# A minibinder interface with D-ribose pyranase

The target is bacterial D-ribose pyranase.

Target sequence: MLKTIPPIIGGELLAILDEMGHGDDLVLADRNFPAVSTAALTVSGKCVRLAGVGTLEAATAILQLLPLDTFVAAPIRRMASAEGLDIVLDVHADMQRAADDAEGHAVTIEPVERFAFYEAASEAYAVVQTMEDRPYGCFILKKGVIF

Starting binder sequence: SEQERQELLALIERIRREDPERLGEFEAKAADAAANGTPAERRRAEALFQIAKDGSNPSSGILIGRLEEEARQQ

This is the structural model for those sequences.
């Protein structure tokens, strides 16, 4: 246990967040996402599972430490519902709130078609899986720089 | 309303048609990698096909079930 660090961020996740460079992607996925299989294709090969938390709590904790990239239009990508790219679900709104609060300004979140999301996630640095029960609660967070 | 019901049924039909088409694209990429790629490219394409299959089946099933129930209530 460390002062200042959110308790749900264990040593492995802390190391991942630190090891990521500018422009590296982190997948934050719901409980039904094929996280271990996807992580095997990622740069680190690492999957971290966060017990007892959903999207909002996990995103809030991670984004206290992980700066979002300011050199791209959309530092966060979200998995679109099969209903359509423009459908914003409550789980997507939770990520929007966590991101805006952490950055202190409106953060652009881009929808990604569901099957394209699986391909994009496989190119990330690592995968974090939450216990989020709501479907389509999957995101790709692009690390920025600290000024 | 009958319009809302028909819109829900059309959405269900679209998902049922499009998911197999998208999975087929991943399968075709795996077949191409097996014929024309390195062993590493083949393993990656095959793994992506399985990932897409494992991820899409539960999310579509849950959504379709909800849409069918909503359509019955229209």

All structures and binding effects described here are computed predictions, and none is an experimental observation.

## The binder's second helix

A47I+S59E is predicted to leave the binder's hold on the target about as it was, so the starting design remains the incumbent. I47 rests on target L41, as alanine did. E59 keeps a hydrogen bond to the backbone of target Y136 and reaches R114 and P135, but its carboxylate lies near the target's acidic D30, which may offset the added contact.

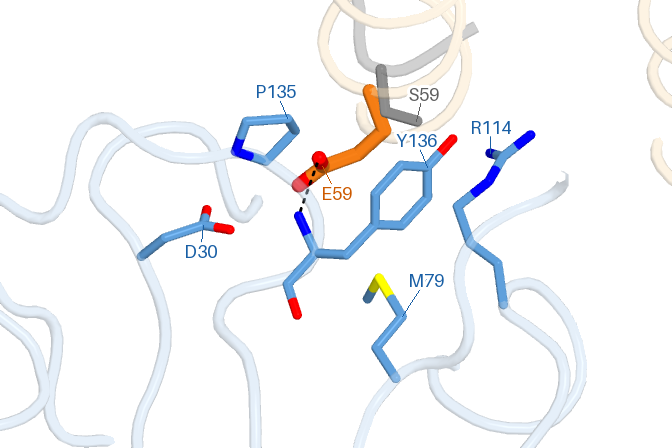
S59E near target D30, R114, P135 and Y136, with the old side chain gray, the new one orange and target residues blue. Here and below, any dashes link polar atoms that lie close in one sampled model; the text goes by what most predictions agree on, which may be fewer bonds.

R14Y+G55I is predicted to be strongly unfavorable for binding, and yields no reliable pose. Binder R14 had hydrogen-bonded to the backbone of target A82 and E83, while the backbone of G55 bonded to target Y118. A glycine this close to the target may leave no room for a branched side chain, although either substitution could be responsible.

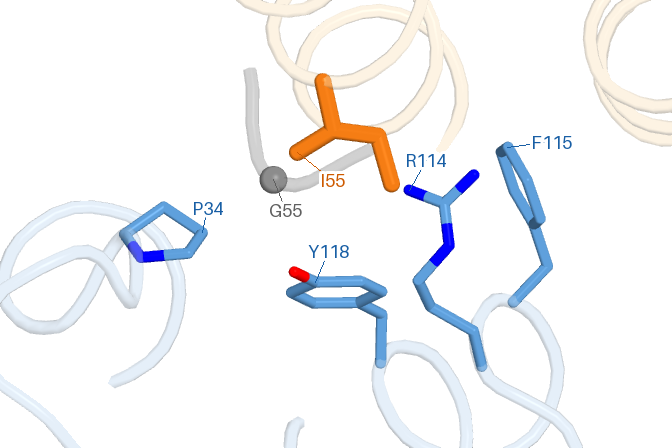
G55I with target P34, R114, F115 and Y118.

In the presence of A47I+P58E+S59E, modelled binding appears greatly diminished. This variant differs from the first only by P58E, which is therefore costly in this setting. E58 merely grazes target N32, and E59 forms a salt bridge with target R114. Binder I51 leaves target L41 and G55 loses its bond to Y118, suggesting that removing the rigid proline shifts the helix.

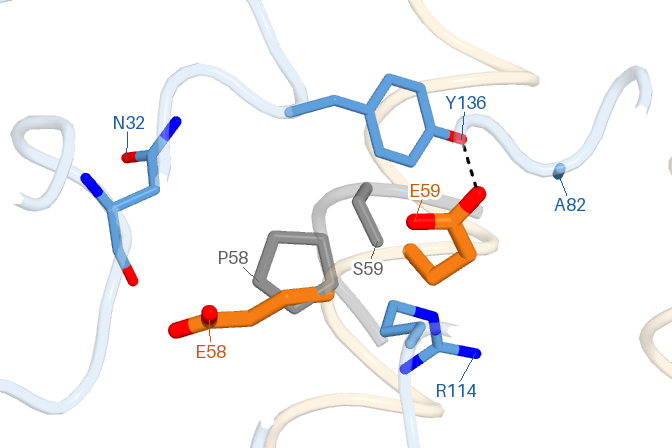
P58E and S59E with target N32, A82, R114 and Y136.

For I15R+I51L+S59F, the computed verdict is a loss. R15 gives up isoleucine's packing on target A82 and places a positive charge beside target R114. I51 had fitted against target S37, T38, L41 and Y118, whereas leucine meets only P34 and T38. F59 loses serine's hold on Y136 and finds no lasting replacement. Each change plausibly contributes.

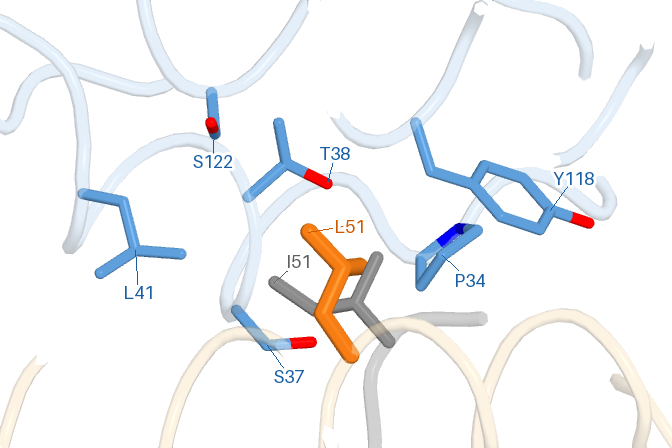
I51L with target P34, S37, T38, L41, Y118 and S122.

## Contacts around target E83, L41 and Y118

L11Y+A47V+L63A is expected to leave the hold much looser than the incumbent's. Binder L63 had packed against target A82, E83 and Y136, and the short alanine keeps none of these contacts. Position 11 trades target E83 for Y136, while V47 stays on L41. The loss may reflect the departure of both leucines from E83.

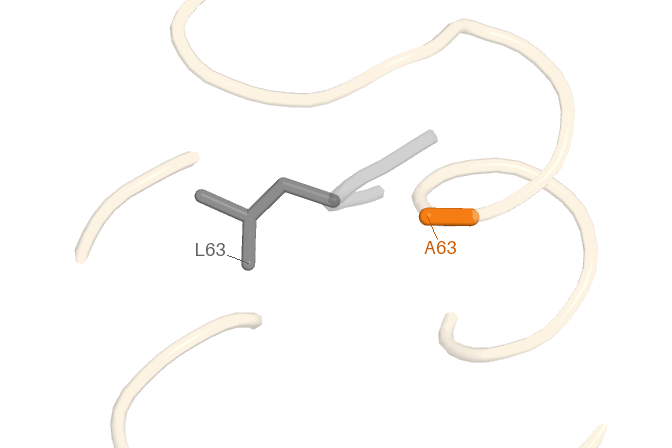
L63A, with the old binder laid onto the new pose and no target residue near enough to draw.

L48N+L63F is unfavorable for predicted binding. N48 exchanges nonpolar packing on target L41 for a hydrogen bond to S122, and binder R44 also loses its packing on L41. F63 meets target N32 and P135 instead of leucine's former partners. A new hydrogen bond may be poor compensation for uncovering a hydrophobic patch.

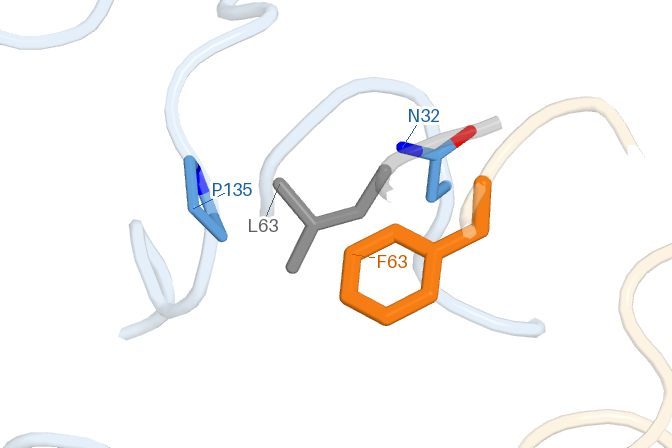
L63F with target N32 and P135, the old binder laid onto the new pose.

With L11F+R44G+R66D present, computed binding appears sharply reduced, and no dependable complex emerges. Binder R44 had packed on target L41 and hydrogen-bonded to its backbone and to S122. Glycine cannot supply these side-chain contacts and tends to destabilize helices. That is a likely cause, but L11 had touched target E83, and the charge reversal at 66 may matter even though R66 had no stable partner.

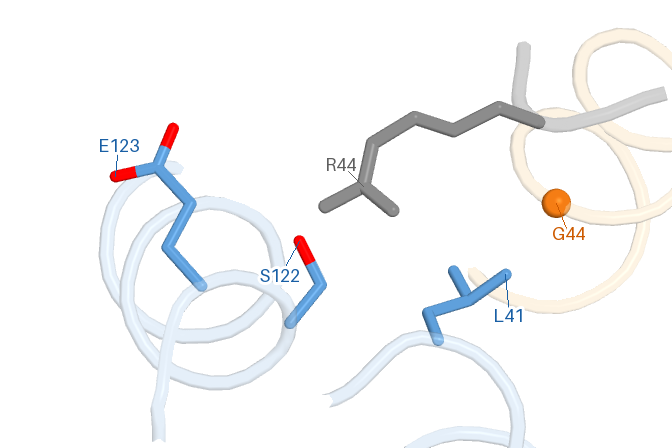
R44G with target L41, S122 and E123, the variant laid onto the earlier design's pose.

Evaluating S56A+S59D+S60Y gives a predicted loss. D59 gains a salt bridge with target R114, but Y60 gives up serine's hydrogen bond to that arginine and makes no steady contact. A56 still touches target F115, while its backbone no longer bonds to Y118. The salt bridge appears insufficient to cover these losses.

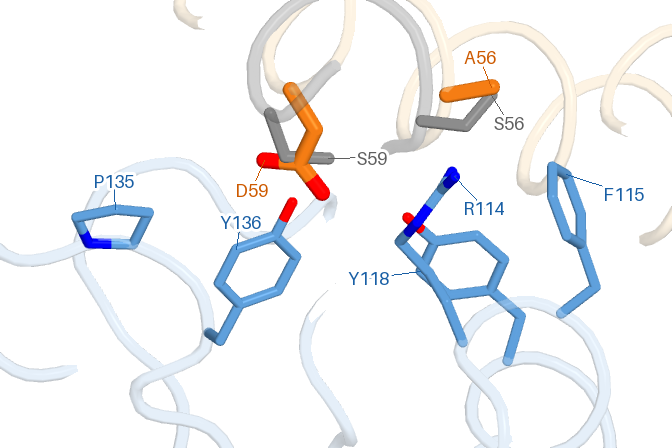
S56A and S59D with target R114, F115, Y118, P135 and Y136.

A47Q+A52I leaves the modelled hold far looser, with no well-defined pose. Binder A52 had sat against the rings of target F115 and Y118, where isoleucine may be too bulky. Q47 also brings a polar group to the position facing target L41, and the two effects cannot be separated.

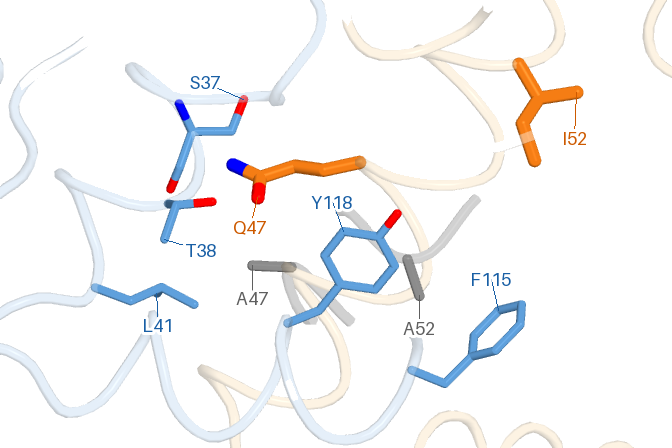
A47Q and A52I with target S37, T38, L41, F115 and Y118, the variant laid onto the earlier design's pose.

## The surface around target R114 and F115

F49L+P58E+S59E is predicted to favor binding, and this variant becomes the incumbent. E59 lies against target A82, R114 and Y136 and hydrogen-bonds to Y136, where serine had reached only the tyrosine. Binder L11 adds contact with A82, and E58 brushes N32. Position 49 has no steady target contact with either side chain. The same two glutamates fared badly alongside A47I, with the same contacts lost elsewhere, so the contacts do not explain the difference. An effect of L49 on the binder's own packing is possible.

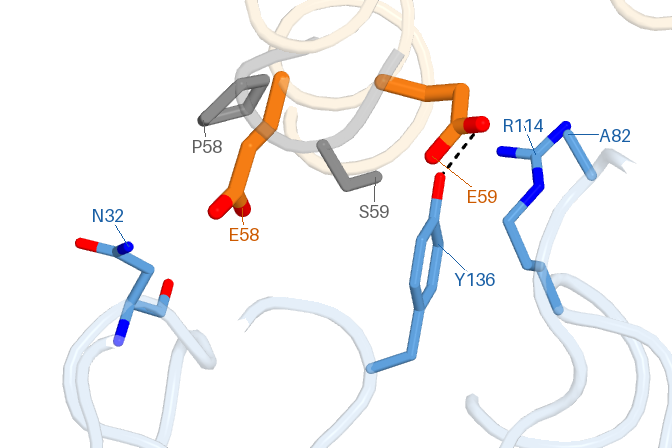
P58E and S59E with target N32, A82, R114 and Y136.

In the presence of F26E+L48F, predicted binding appears severely diminished, and the binder has no reliable placement. In the incumbent, F26 packs on target F115 and E119, and L48 on target L41, Y118 and E119. Glutamate at 26 would replace ring packing with a negative charge near E119, while phenylalanine at 48 could crowd its neighbors.

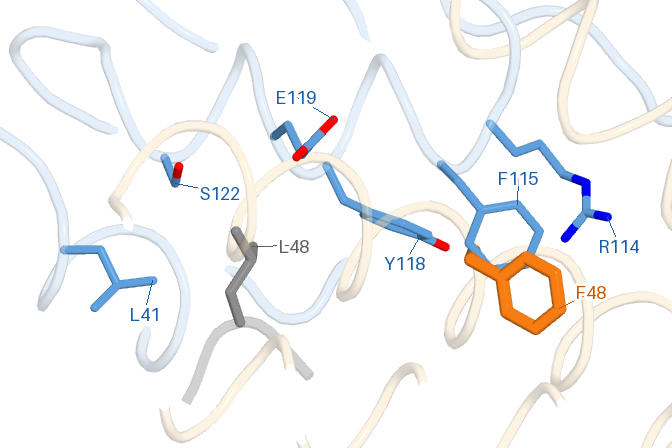
L48F with target L41, R114, F115, Y118, E119 and S122, the variant laid onto the earlier design's pose.

The computed verdict on D19H+A47I is a gain, and both substitutions pass into the new incumbent. H19 keeps contact with target F115 but gives up aspartate's salt bridge to R114. Binder E58 now pairs with that arginine, and E59 adds a hydrogen bond to the backbone of target A82. I47 offers target L41 a larger nonpolar side chain. Removing the aspartate may free R114 for the glutamates, although neither substitution is tested alone.

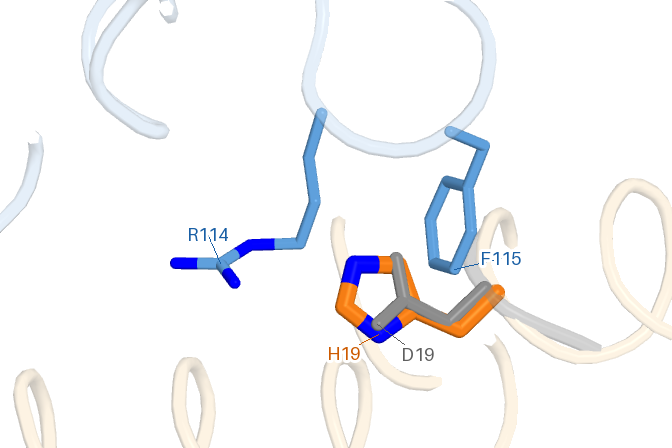
D19H with target R114 and F115.

E59D+I62Y is predicted to loosen the hold relative to this incumbent. D59 retains the salt bridge to target R114 and the hydrogen bond to Y136, but loses A82 and the packing on Y136, probably because it is one carbon shorter. Binder E58 loses its own salt bridge. Y62 extends beyond isoleucine's contact with target P135 to E83, L89 and Y136, and hydrogen-bonds to E83, yet this broader contact does not rescue the variant.

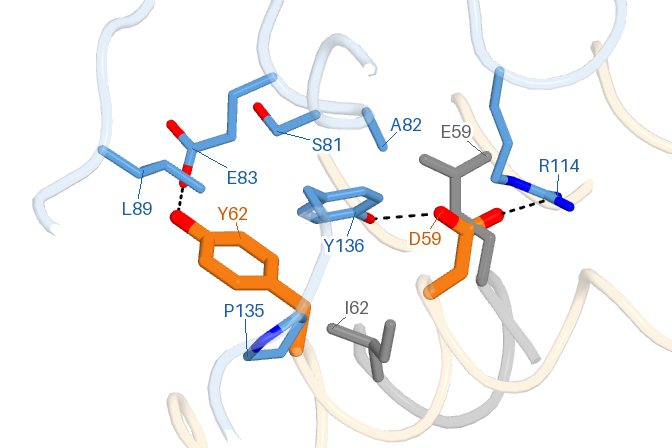
E59D and I62Y with target S81, A82, E83, L89, R114, P135 and Y136.

## Binder positions facing target A82, F115 and Y136

L11Y+F26K+E59G is expected to be highly unfavorable for binding, and produces no credible pose. Glycine removes the side chain that linked target A82, R114 and Y136. Lysine removes the aromatic partner of target F115, and tyrosine enlarges the residue fitted against A82 and E83. With so much disturbed, no single cause can be assigned.

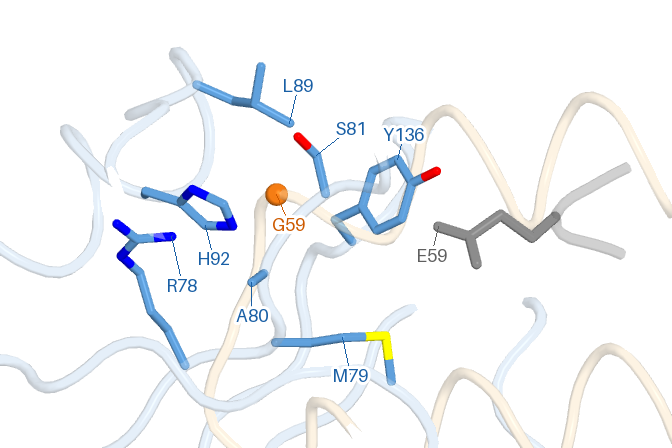
E59G with target R78, M79, A80, S81, L89, H92 and Y136, the variant laid onto the earlier design's pose.

With I15F+G55M+S56L in place, modelled binding appears greatly weakened, and the pose becomes uncertain. In the incumbent, I15 only skims target A82, G55 lies lightly against target R114 and Y118, and S56 packs on F115. All three replacements are larger. As with G55I, crowding is a plausible explanation, since a small residue may be valuable for letting the helix approach closely.

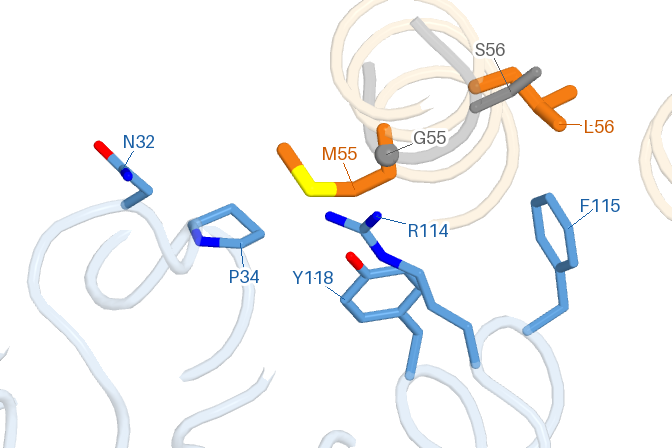
G55M and S56L with target N32, P34, R114, F115 and Y118.

For L11K+A52S, the predicted verdict is a heavy loss, again without a dependable pose. Lysine could in principle pair with target E83, but it replaces leucine's nonpolar fit against A82 and E83. Serine puts a hydroxyl where alanine's methyl met target F115. Its bulk is modest, so any harm at 52 more likely comes from polarity here.

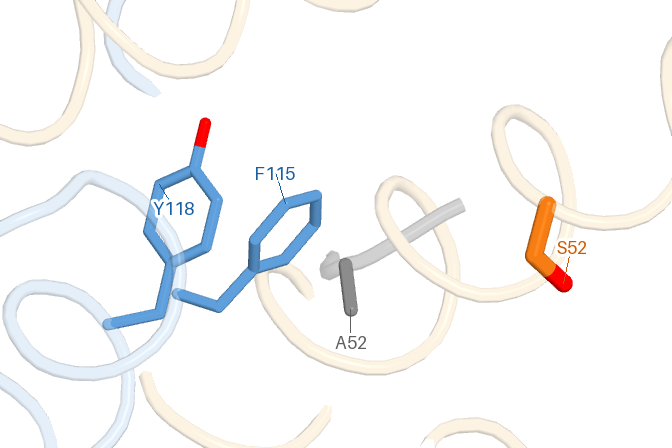
A52S with target F115 and Y118, the variant laid onto the earlier design's pose.

L11R+I47R+E59Y leaves the predicted hold much looser. R11 forms a salt bridge with target E83, but binder R66 loses the one it makes there in the incumbent. R47 brings a charge to target A40 and L41. Y59 spreads over target D30, N32, M79, R114, P135 and Y136 and hydrogen-bonds to D30, yet neither 58 nor 59 now forms a salt bridge with R114. Charge pairing may matter more here than breadth of contact.

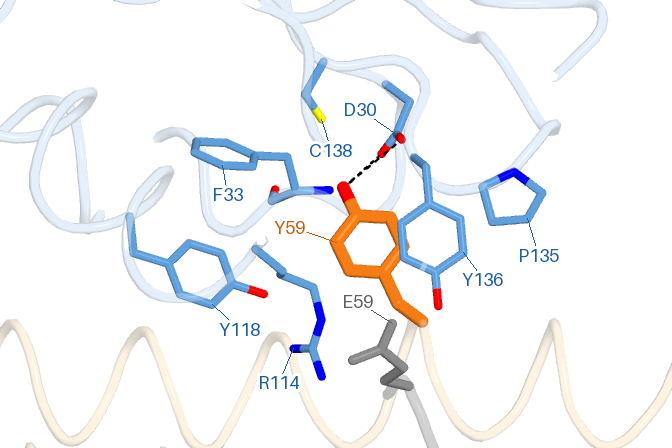
E59Y with target D30, F33, R114, Y118, P135, Y136 and C138.

E46Q+E58P is computed to be strongly unfavorable for binding, with no settled pose. Binder E46 had no steady target contact, whereas E58 paired with target R114 despite lying near the like-charged D30. Restoring proline removes that pair and constrains the backbone. The starting design accommodates proline and P58E was costly in an earlier variant, so the preference at 58 probably depends on its surroundings. E46Q may also contribute.

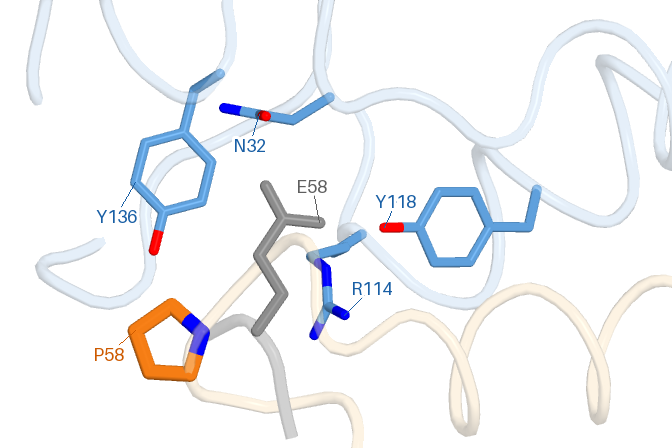
E58P with target N32, R114, Y118 and Y136.

## What the target asks of a binder

The best design overall carries D19H+A47I+F49L+P58E+S59E. It is predicted to bind far better than the starting design, through a confidently modelled interface.

Final binder sequence: SEQERQELLALIERIRREHPERLGEFEAKAADAAANGTPAERRRAEILLQIAKDGSNEESGILIGRLEEEARQQ

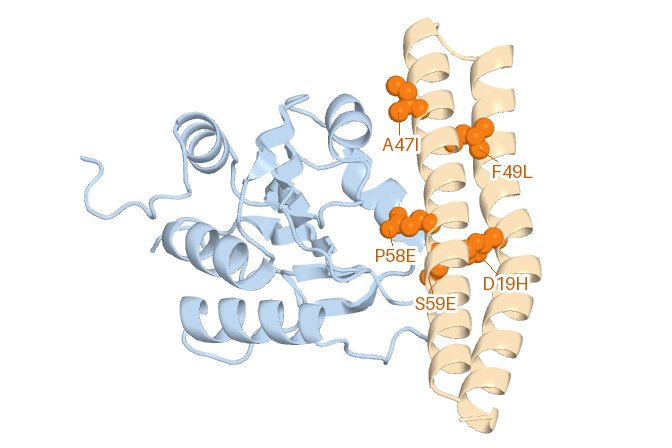
The final complex, with the target pale blue, the binder pale orange and side chains that differ from the start as orange spheres.

The predictions favor acidic partners for target R114, placed where they can also reach its neighbors. Glutamate at binder position 59 spans target A82, R114 and Y136, while variants with aspartate, glycine or an aromatic residue there fare worse. Glutamate at 58 joins it in the design that also carries L49 and H19, but is not beneficial in every setting.

Around target F115, Y118 and L41, the predictions favor closely fitted, mostly nonpolar side chains: binder F26, I47, L48 and I51, with small residues at 52, 55 and 56. Binder L11 covers target A82 and E83, and every variant replacing it fares much worse, as do the two replacing F26. Variants replacing L63 also lose ground. Basic binder residues supply the remaining polar links, with R14 bonding to the backbone of target A82, R44 to L41 and S122, and R22, K29 and R66 pairing with target E113, E119 and E83, respectively.

The predictions argue against added bulk at the small positions, polar groups in place of nonpolar packing, and positive charge beside target R114. Because the substitutions are tested in groups, these preferences are better supported as a pattern than as rules for any one position.